# Side-chain choices for a minibinder against a SUKH-3 domain protein

How can a small helical protein grip a surface that mixes acidic side chains, scattered nonpolar patches and glycine-rich loops? Polar groups give up water when covered, so a binder must offer them new partners. That is the problem posed by this site on a SUKH-3 domain containing protein from Polyangium.

Target sequence: MYESLEWSAQTEARLRGAGWFRGRRDSQRVARWRQTLETPDGFRMSMAAEKVLAEFGGLRVDCKGPGLACARGGFNLDPELASGEEDRFGDFRDQVGRDLFPLGEAYKGEVFLAIDDIGRVYLLGDRIQLAGARIYSALDSILVGRLPRDIAGA

Starting binder: SLEYDPYDNSPEGIEKAKAYHAHMRKKYSVYAPHINTAIDMTEAEMREFLAPEGLEEDTLQELIDEIKESRNQ

Here is the predicted structure of the unmutated complex.
Amino acid sequence: MYESLEWSAQTEARLRGAGWFRGRRDSQRVARWRQTLETPDGFRMSMAAEKVLAEFGGLRVDCKGPGLACARGGFNLDPELASGEEDRFGDFRDQVGRDLFPLGEAYKGEVFLAIDDIGRVYLLGDRIQLAGARIYSALDSILVGRLPRDIAGA
Amino acid sequence: SLEYDPYDNSPEGIEKAKAYHAHMRKKYSVYAPHINTAIDMTEAEMREFLAPEGLEEDTLQELIDEIKESRNQ
Repeated sequence: MYESLEWSAQTEARLRGAGWFRGRRDSQRVARWRQTLETPDGFRMSMAAEKVLAEFGGLRVDCKGPGLACARGGFNLDPELASGEEDRFGDFRDQVGRDLFPLGEAYKGEVFLAIDDIGRVYLLGDRIQLAGARIYSALDSILVGRLPRDIAGA
Repeated sequence: SLEYDPYDNSPEGIEKAKAYHAHMRKKYSVYAPHINTAIDMTEAEMREFLAPEGLEEDTLQELIDEIKESRNQ
């Protein structure tokens, strides 16, 4: 119970302002997203994706401007924003080497957010970038404008 | 304008979504790495600074406007 969440107090305050609280678990949103997004040939919700979406799904934070190393960004945690992009996520999966599940969008819809089966969080644009090894550090890095790590892409 | 409905899964709706996201990814690729440098530039300086990106005029103007709006945060 005493573990750090790997995010700043400022990031926590923004998430709380959006509706996050420790222990948040929105099972109804997760159930609806399973129904609408899981298909045999499309997205498959891993346990890592389920846990993150139960805790953070439906939250929205607006943020922009200069950051520590690059732009700060906001996010909208609604995986249905990736509806119709299953083939592009298949291409991302082939490049990453792991199944990906959409989490939503970041930077006012400029990139997709996704999570792999071991909980790593990615920014999916023209390049594939790692935002963080866990959701807490990924959201912090986006909100403060830390440079994401390039994984693949041109 | 580039708009899309994430709940329109028709072929036309999917094509609109793909066009929208391609446009937005191009804006991200320029905005995110350059905002720290460009934030205090004049519009003329921004145009010179961003010229190597080869953006279409409409996209460049959208980006310049977004940078200027970022000052109001």

All structures and effects on binding described here come from computation, not experiment. Each mutant is made from the template, the best binder so far, and compared with it. Residues belong to the binder unless assigned to the target.

## 1. Asn36 to Met

Following Asn36 to Met, how does binding compare with the template's? It is predicted to be far worse. In helix 2, Asn36 rests against target Pro66 and hydrogen-bonds to the backbone of target Gly67. Methionine lacks the amide, a possible cause, but the mutant has no reliable placement to inspect.

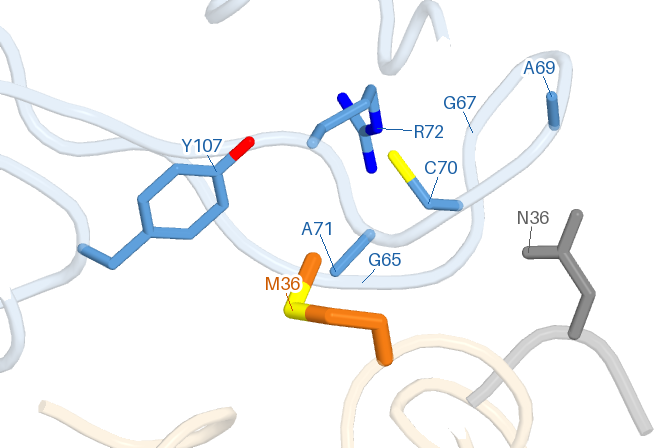
Asn36 to Met overlaid on the template's pose, with the old side chain gray, the new one orange, and target residues including Gly67 and Ala71 blue. Throughout, dashed lines are the polar contacts of just the one model drawn; the text follows the consensus of the predictions, so the two can differ.

## 2. Asn36 to Gln

Could Asn36 to Gln give a tighter hold? No, the predicted hold is far looser, and the binding arrangement is uncertain. Glutamine keeps the amide but extends it by one carbon, suggesting that reach matters beside this target loop.

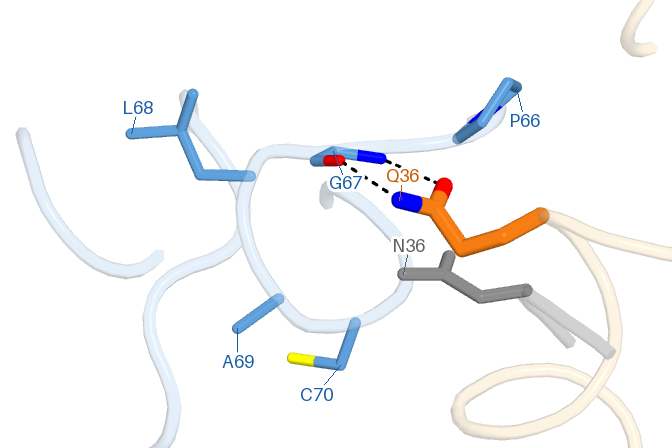
Asn36 to Gln beside target Pro66, Gly67 and Leu68.

## 3. Tyr31 to Phe

If the binder carried Tyr31 to Phe, would binding strengthen? No, it is predicted to weaken. This helix 1 ring still meets target Ala71, but its hydrogen bond to the backbone of target Gly65 goes with the hydroxyl, probably explaining the loss. Ile14 also loses contact with target Gly84.

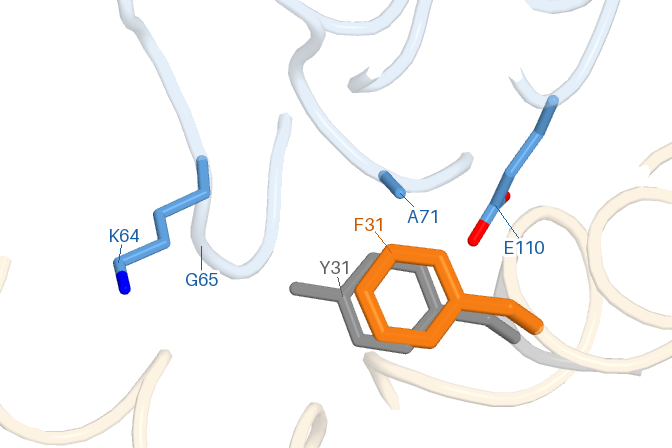
Tyr31 to Phe with target Gly65 and Ala71.

## 4. Lys18 to Glu

Does Lys18 to Glu improve or worsen binding? It greatly worsens predicted binding. Lys18, in helix 1, forms salt bridges with target Glu85 and Asp87. Glutamate would plausibly repel both, though no dependable complex emerges to show it.

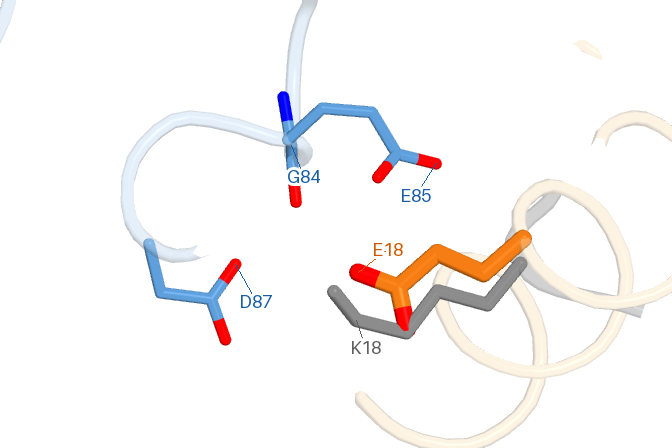
Lys18 to Glu, overlaid near target Glu85 and Asp87.

## 5. Lys18 to Met, Met24 to Leu

With Lys18 to Met and Met24 to Leu, how does binding compare? It is computed to be far worse, with no settled arrangement. Position 18 loses its charge, while branched leucine may fit poorly where Met24, also in helix 1, meets target Gly109 and Glu110. Either could be responsible.

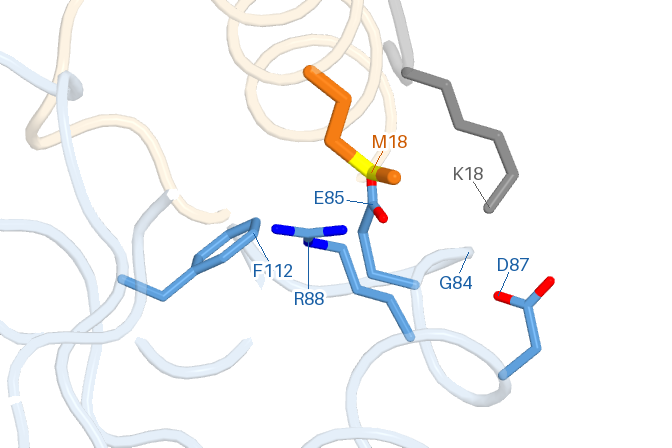
Lys18 to Met, overlaid near target Glu85, Asp87 and Arg88.

## 6. Arg25 to Val, Glu69 to Ile

Could Arg25 to Val with Glu69 to Ile tighten the hold? No, the modelled hold is far looser, and its geometry unclear. Arg25 in helix 1 lies against target Gly125 and pairs with target Asp126, despite the target's nearby Arg88. Glu69 in helix 4 pairs with target Lys64. Nonpolar replacements can supply neither salt bridge.

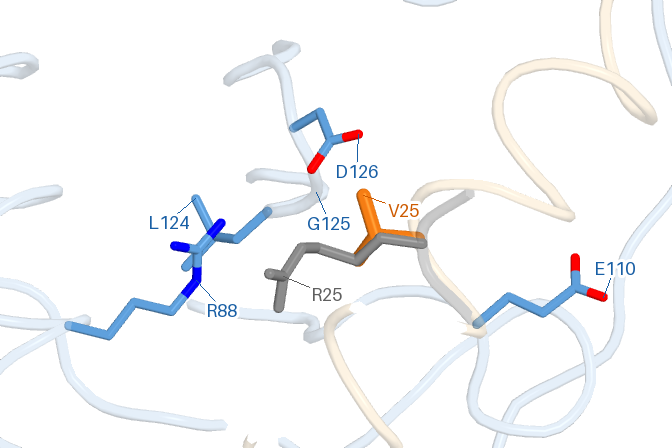
Arg25 to Val, overlaid near target Arg88, Gly125 and Asp126.

## 7. Glu69 to Arg, Gln73 to His

Would Glu69 to Arg with Gln73 to His strengthen binding? No, predicted binding stays about the same, and the template is kept. Arg69 puts a like charge beside target Lys64 in place of a salt bridge, while terminal His73 touches that lysine as glutamine does. The bridge seems dispensable, which points toward Arg25 as the costlier loss in mutant 6.

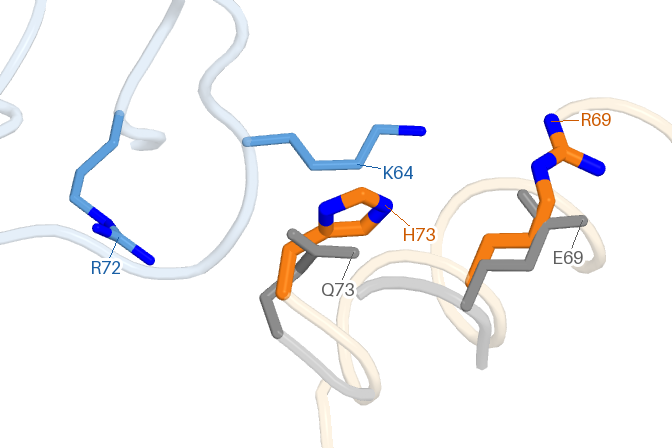
Glu69 to Arg and Gln73 to His with target Lys64 and Arg72.

## 8. Pro6 to His, His21 to Leu

Do Pro6 to His and His21 to Leu improve or worsen binding? They sharply worsen it in the prediction, leaving the new contacts unknown. The template's loop residue Pro6 touches target Leu81, while His21 in helix 1 hydrogen-bonds to target Glu85 and Glu105 and leans on target Phe112. Leucine cannot make those bonds, but both substitutions may contribute.

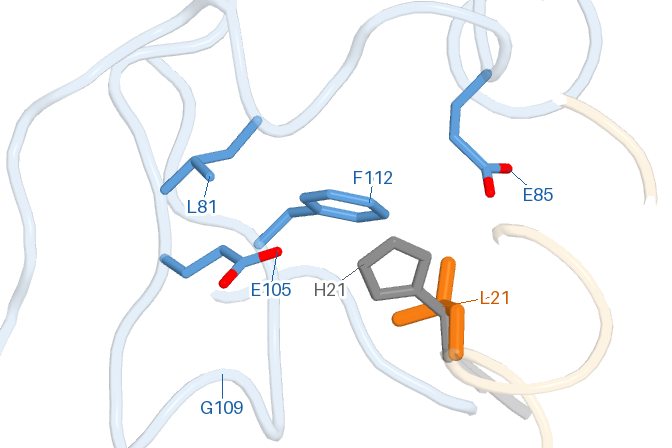
His21 to Leu, overlaid near target Glu85, Glu105 and Phe112.

## 9. Ala17 to Glu, Asn36 to Val

Following Ala17 to Glu and Asn36 to Val, how does the binder compare? It is predicted to bind far worse and cannot be placed reliably. Ala17 in helix 1 only grazes target Glu85, which could repel a glutamate. Valine also removes the amide that bonds to target Gly67, so the cause is ambiguous.

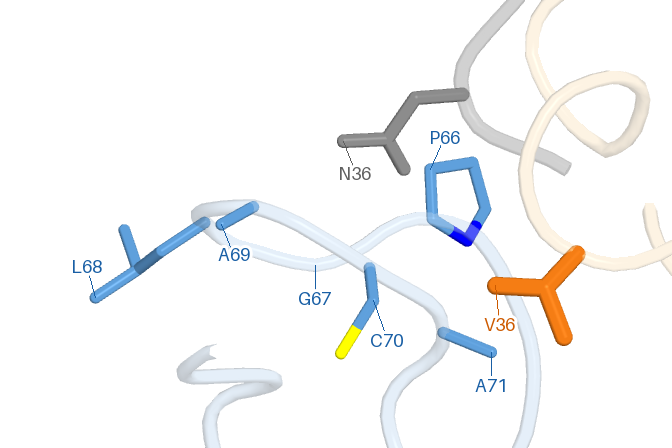
Asn36 to Val, overlaid near target Pro66 and Gly67.

## 10. Tyr28 to Ile

Could Tyr28 to Ile give a tighter hold? No, a far looser one is predicted. Tyr28 in helix 1 nestles against target Tyr107, Glu110 and Val111 and hydrogen-bonds to target Gln129. Isoleucine retains only the target's Tyr107 and Glu110.

Elsewhere, Ile14, Lys18 and His21 lose their respective links to target Gly84, Asp87 and Glu85. New contacts, from Tyr7 to target Asp78 and Met24 to target Lys108, apparently cannot compensate. The ring may help seat the whole helix.

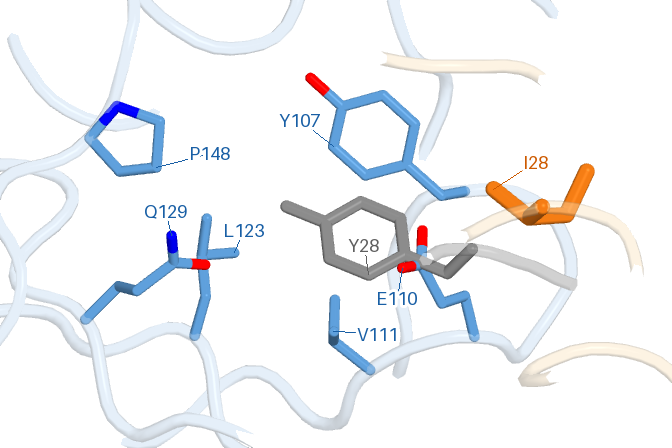
Tyr28 to Ile with target Tyr107, Glu110, Val111 and Gln129.

## 11. Lys18 to Phe

If the binder carried Lys18 to Phe, would binding strengthen? No, it is expected to weaken greatly, and no trustworthy arrangement emerges. Like glutamate and methionine, phenylalanine offers no positive charge to target Glu85 and Asp87, a likely common factor.

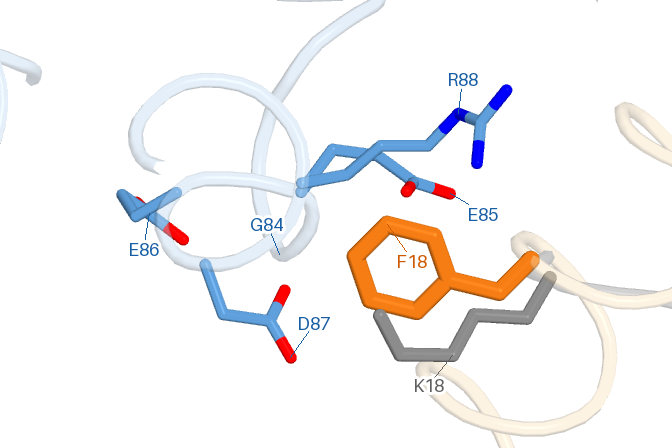
Lys18 to Phe, overlaid near target Glu85, Glu86 and Asp87.

## 12. Ile39 to Phe, Glu69 to Pro

Do Ile39 to Phe and Glu69 to Pro help or harm binding? They severely harm computed binding. A larger ring may crowd target Pro66, which Ile39 touches from helix 2, and proline may disrupt helix 4 besides losing the bridge to target Lys64. Without a credible complex, both ideas remain tentative.

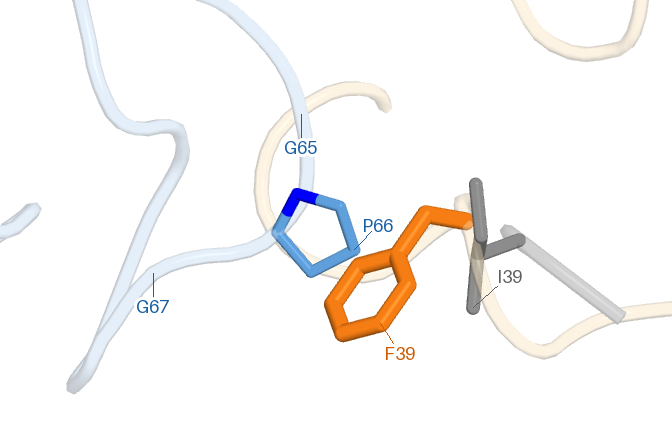
Ile39 to Phe, overlaid near target Gly65, Pro66 and Gly67.

## 13. Asn36 to Phe

After Asn36 to Phe, how does binding compare? It is predicted to be far worse, with the binder's position unresolved. Phenylalanine cannot hydrogen-bond to target Gly67. Together with the other replacements here, this suggests a need for a short polar side chain.

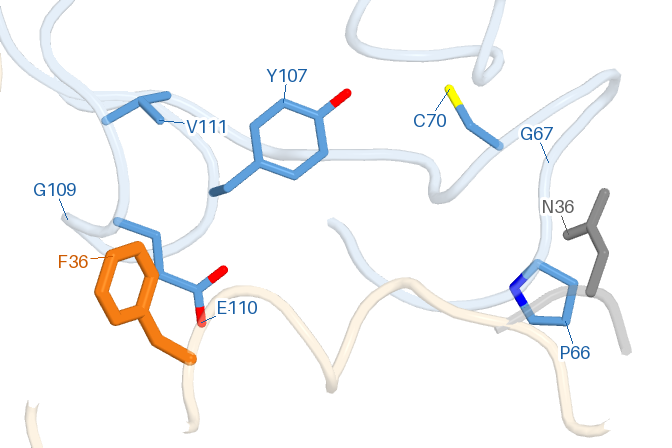
Asn36 to Phe, overlaid near target Pro66, Gly67 and Tyr107.

## 14. Ile67 to Val

Could Ile67 to Val tighten the hold? Yes, the predicted hold is tighter, and this mutant becomes the template. Neither side chain at this helix 4 position consistently touches the target, so contacts do not explain the gain.

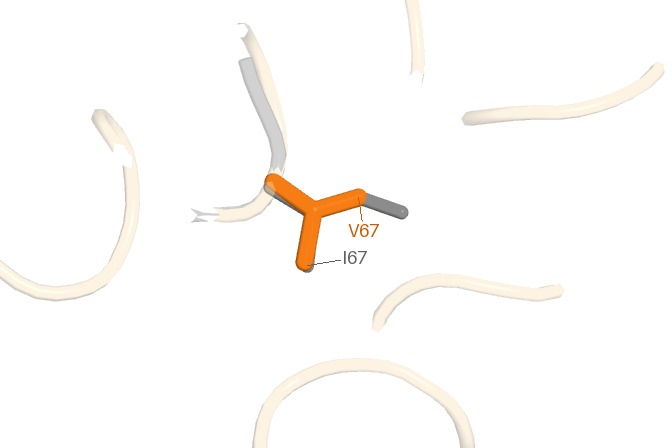
Ile67 to Val, with no target residue close enough to draw.

## 15. Ala32 to Arg, Asp40 to Gly

Would Ala32 to Arg with Asp40 to Gly strengthen binding? Yes, predicted binding gets stronger, and both join Val67 in the template. In helix 1, Arg32 keeps alanine's backbone-to-backbone hydrogen bond with target Ala71. It adds packing against target Cys70, Ala71 and Tyr107, a salt bridge to target Glu110 and a hydrogen bond to target Gln129.

Elsewhere, Tyr20 gains a hydrogen bond to the backbone of target Lys108, and His21 packs against target Glu105. Lys18, Met24 and Tyr28 lose their respective links to target Asp87, Glu110 and Tyr107. Arginine's reach and charge plausibly drive the gain, since position 40 in helix 2 makes no lasting target contact before or after, but neither substitution is tested alone.

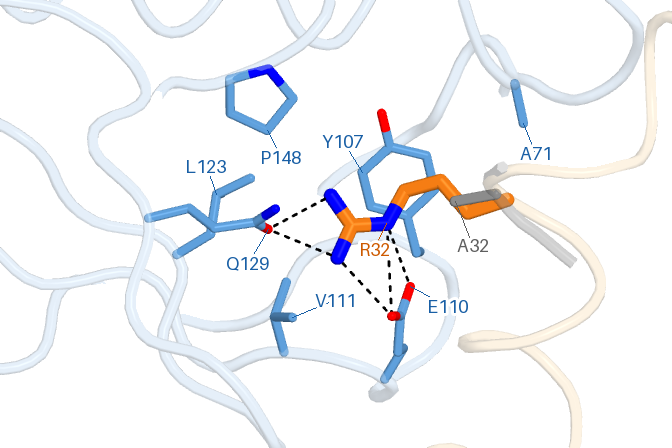
Ala32 to Arg with target Ala71, Tyr107, Glu110 and Gln129.

## 16. Tyr4 to Asn, Arg25 to Glu

Do Tyr4 to Asn and Arg25 to Glu improve or worsen binding? They greatly worsen predicted binding, leaving no reliable structure of the pair. Asparagine may fall short of target Glu105, the hydrogen-bond partner of loop residue Tyr4, while Glu25 may repel target Asp126 where arginine attracts it. Their effects cannot be separated.

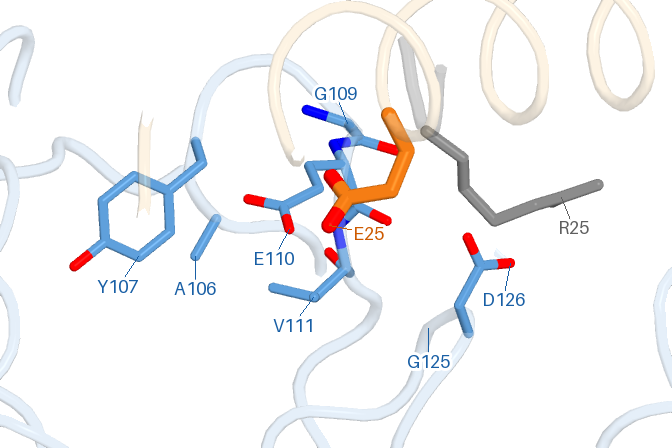
Arg25 to Glu, overlaid near target Glu110, Gly125 and Asp126.

## 17. Asp65 to Glu

Following Asp65 to Glu, how does the binder compare? It is predicted to bind comparably, so the template stands. This helix 4 substitution preserves the charge, and neither residue steadily engages the target.

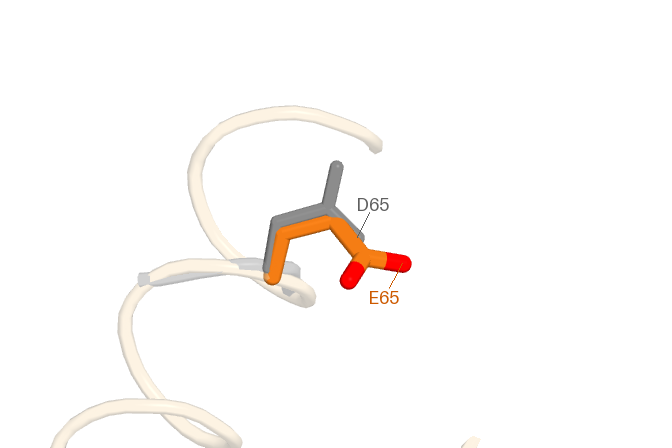
Asp65 to Glu, with no target residue within drawing range.

## What does this target want from a binder?

The best design carries Ala32 to Arg, Asp40 to Gly and Ile67 to Val. Its interface is confidently modelled, and its predicted binding is far better than the starting binder's.

Final binder: SLEYDPYDNSPEGIEKAKAYHAHMRKKYSVYRPHINTAIGMTEAEMREFLAPEGLEEDTLQELIDEVKESRNQ

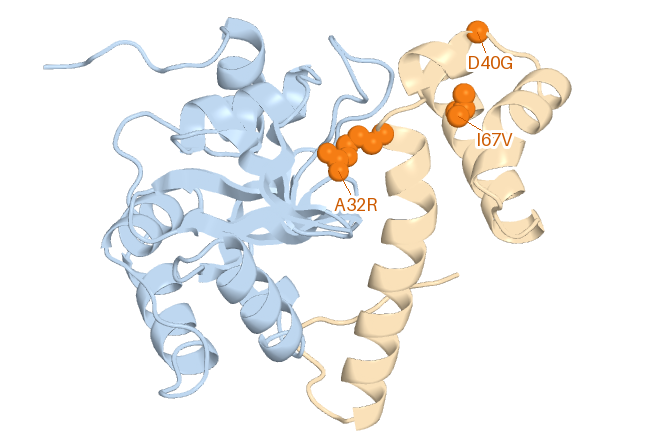
The final complex, with the target pale blue, the binder pale orange and side chains that differ from the start as orange spheres.

Along the target loop from Gly65 to Ala71, the predictions favor precise hydrogen bonds to backbone from Tyr31 and Asn36, with nonpolar Ile35 and Ile39 against target Pro66. Near target Glu110, they favor aromatic Tyr28 and probably a long, positive Arg32.

The target's other acids appear to suit polar or positive partners: Tyr4 and His21 for target Glu105, and Arg25 for target Asp126, although this evidence comes from paired substitutions. Lys18 is favored over every replacement tried, even though its salt bridges are absent from the final model.

The predictions argue against acidic or nonpolar replacements facing those acids, removing the ring at position 28 or the hydroxyl at 31, and lengthening Asn36. Helix 4 appears more tolerant and offers room for variation, though proline there is a risk.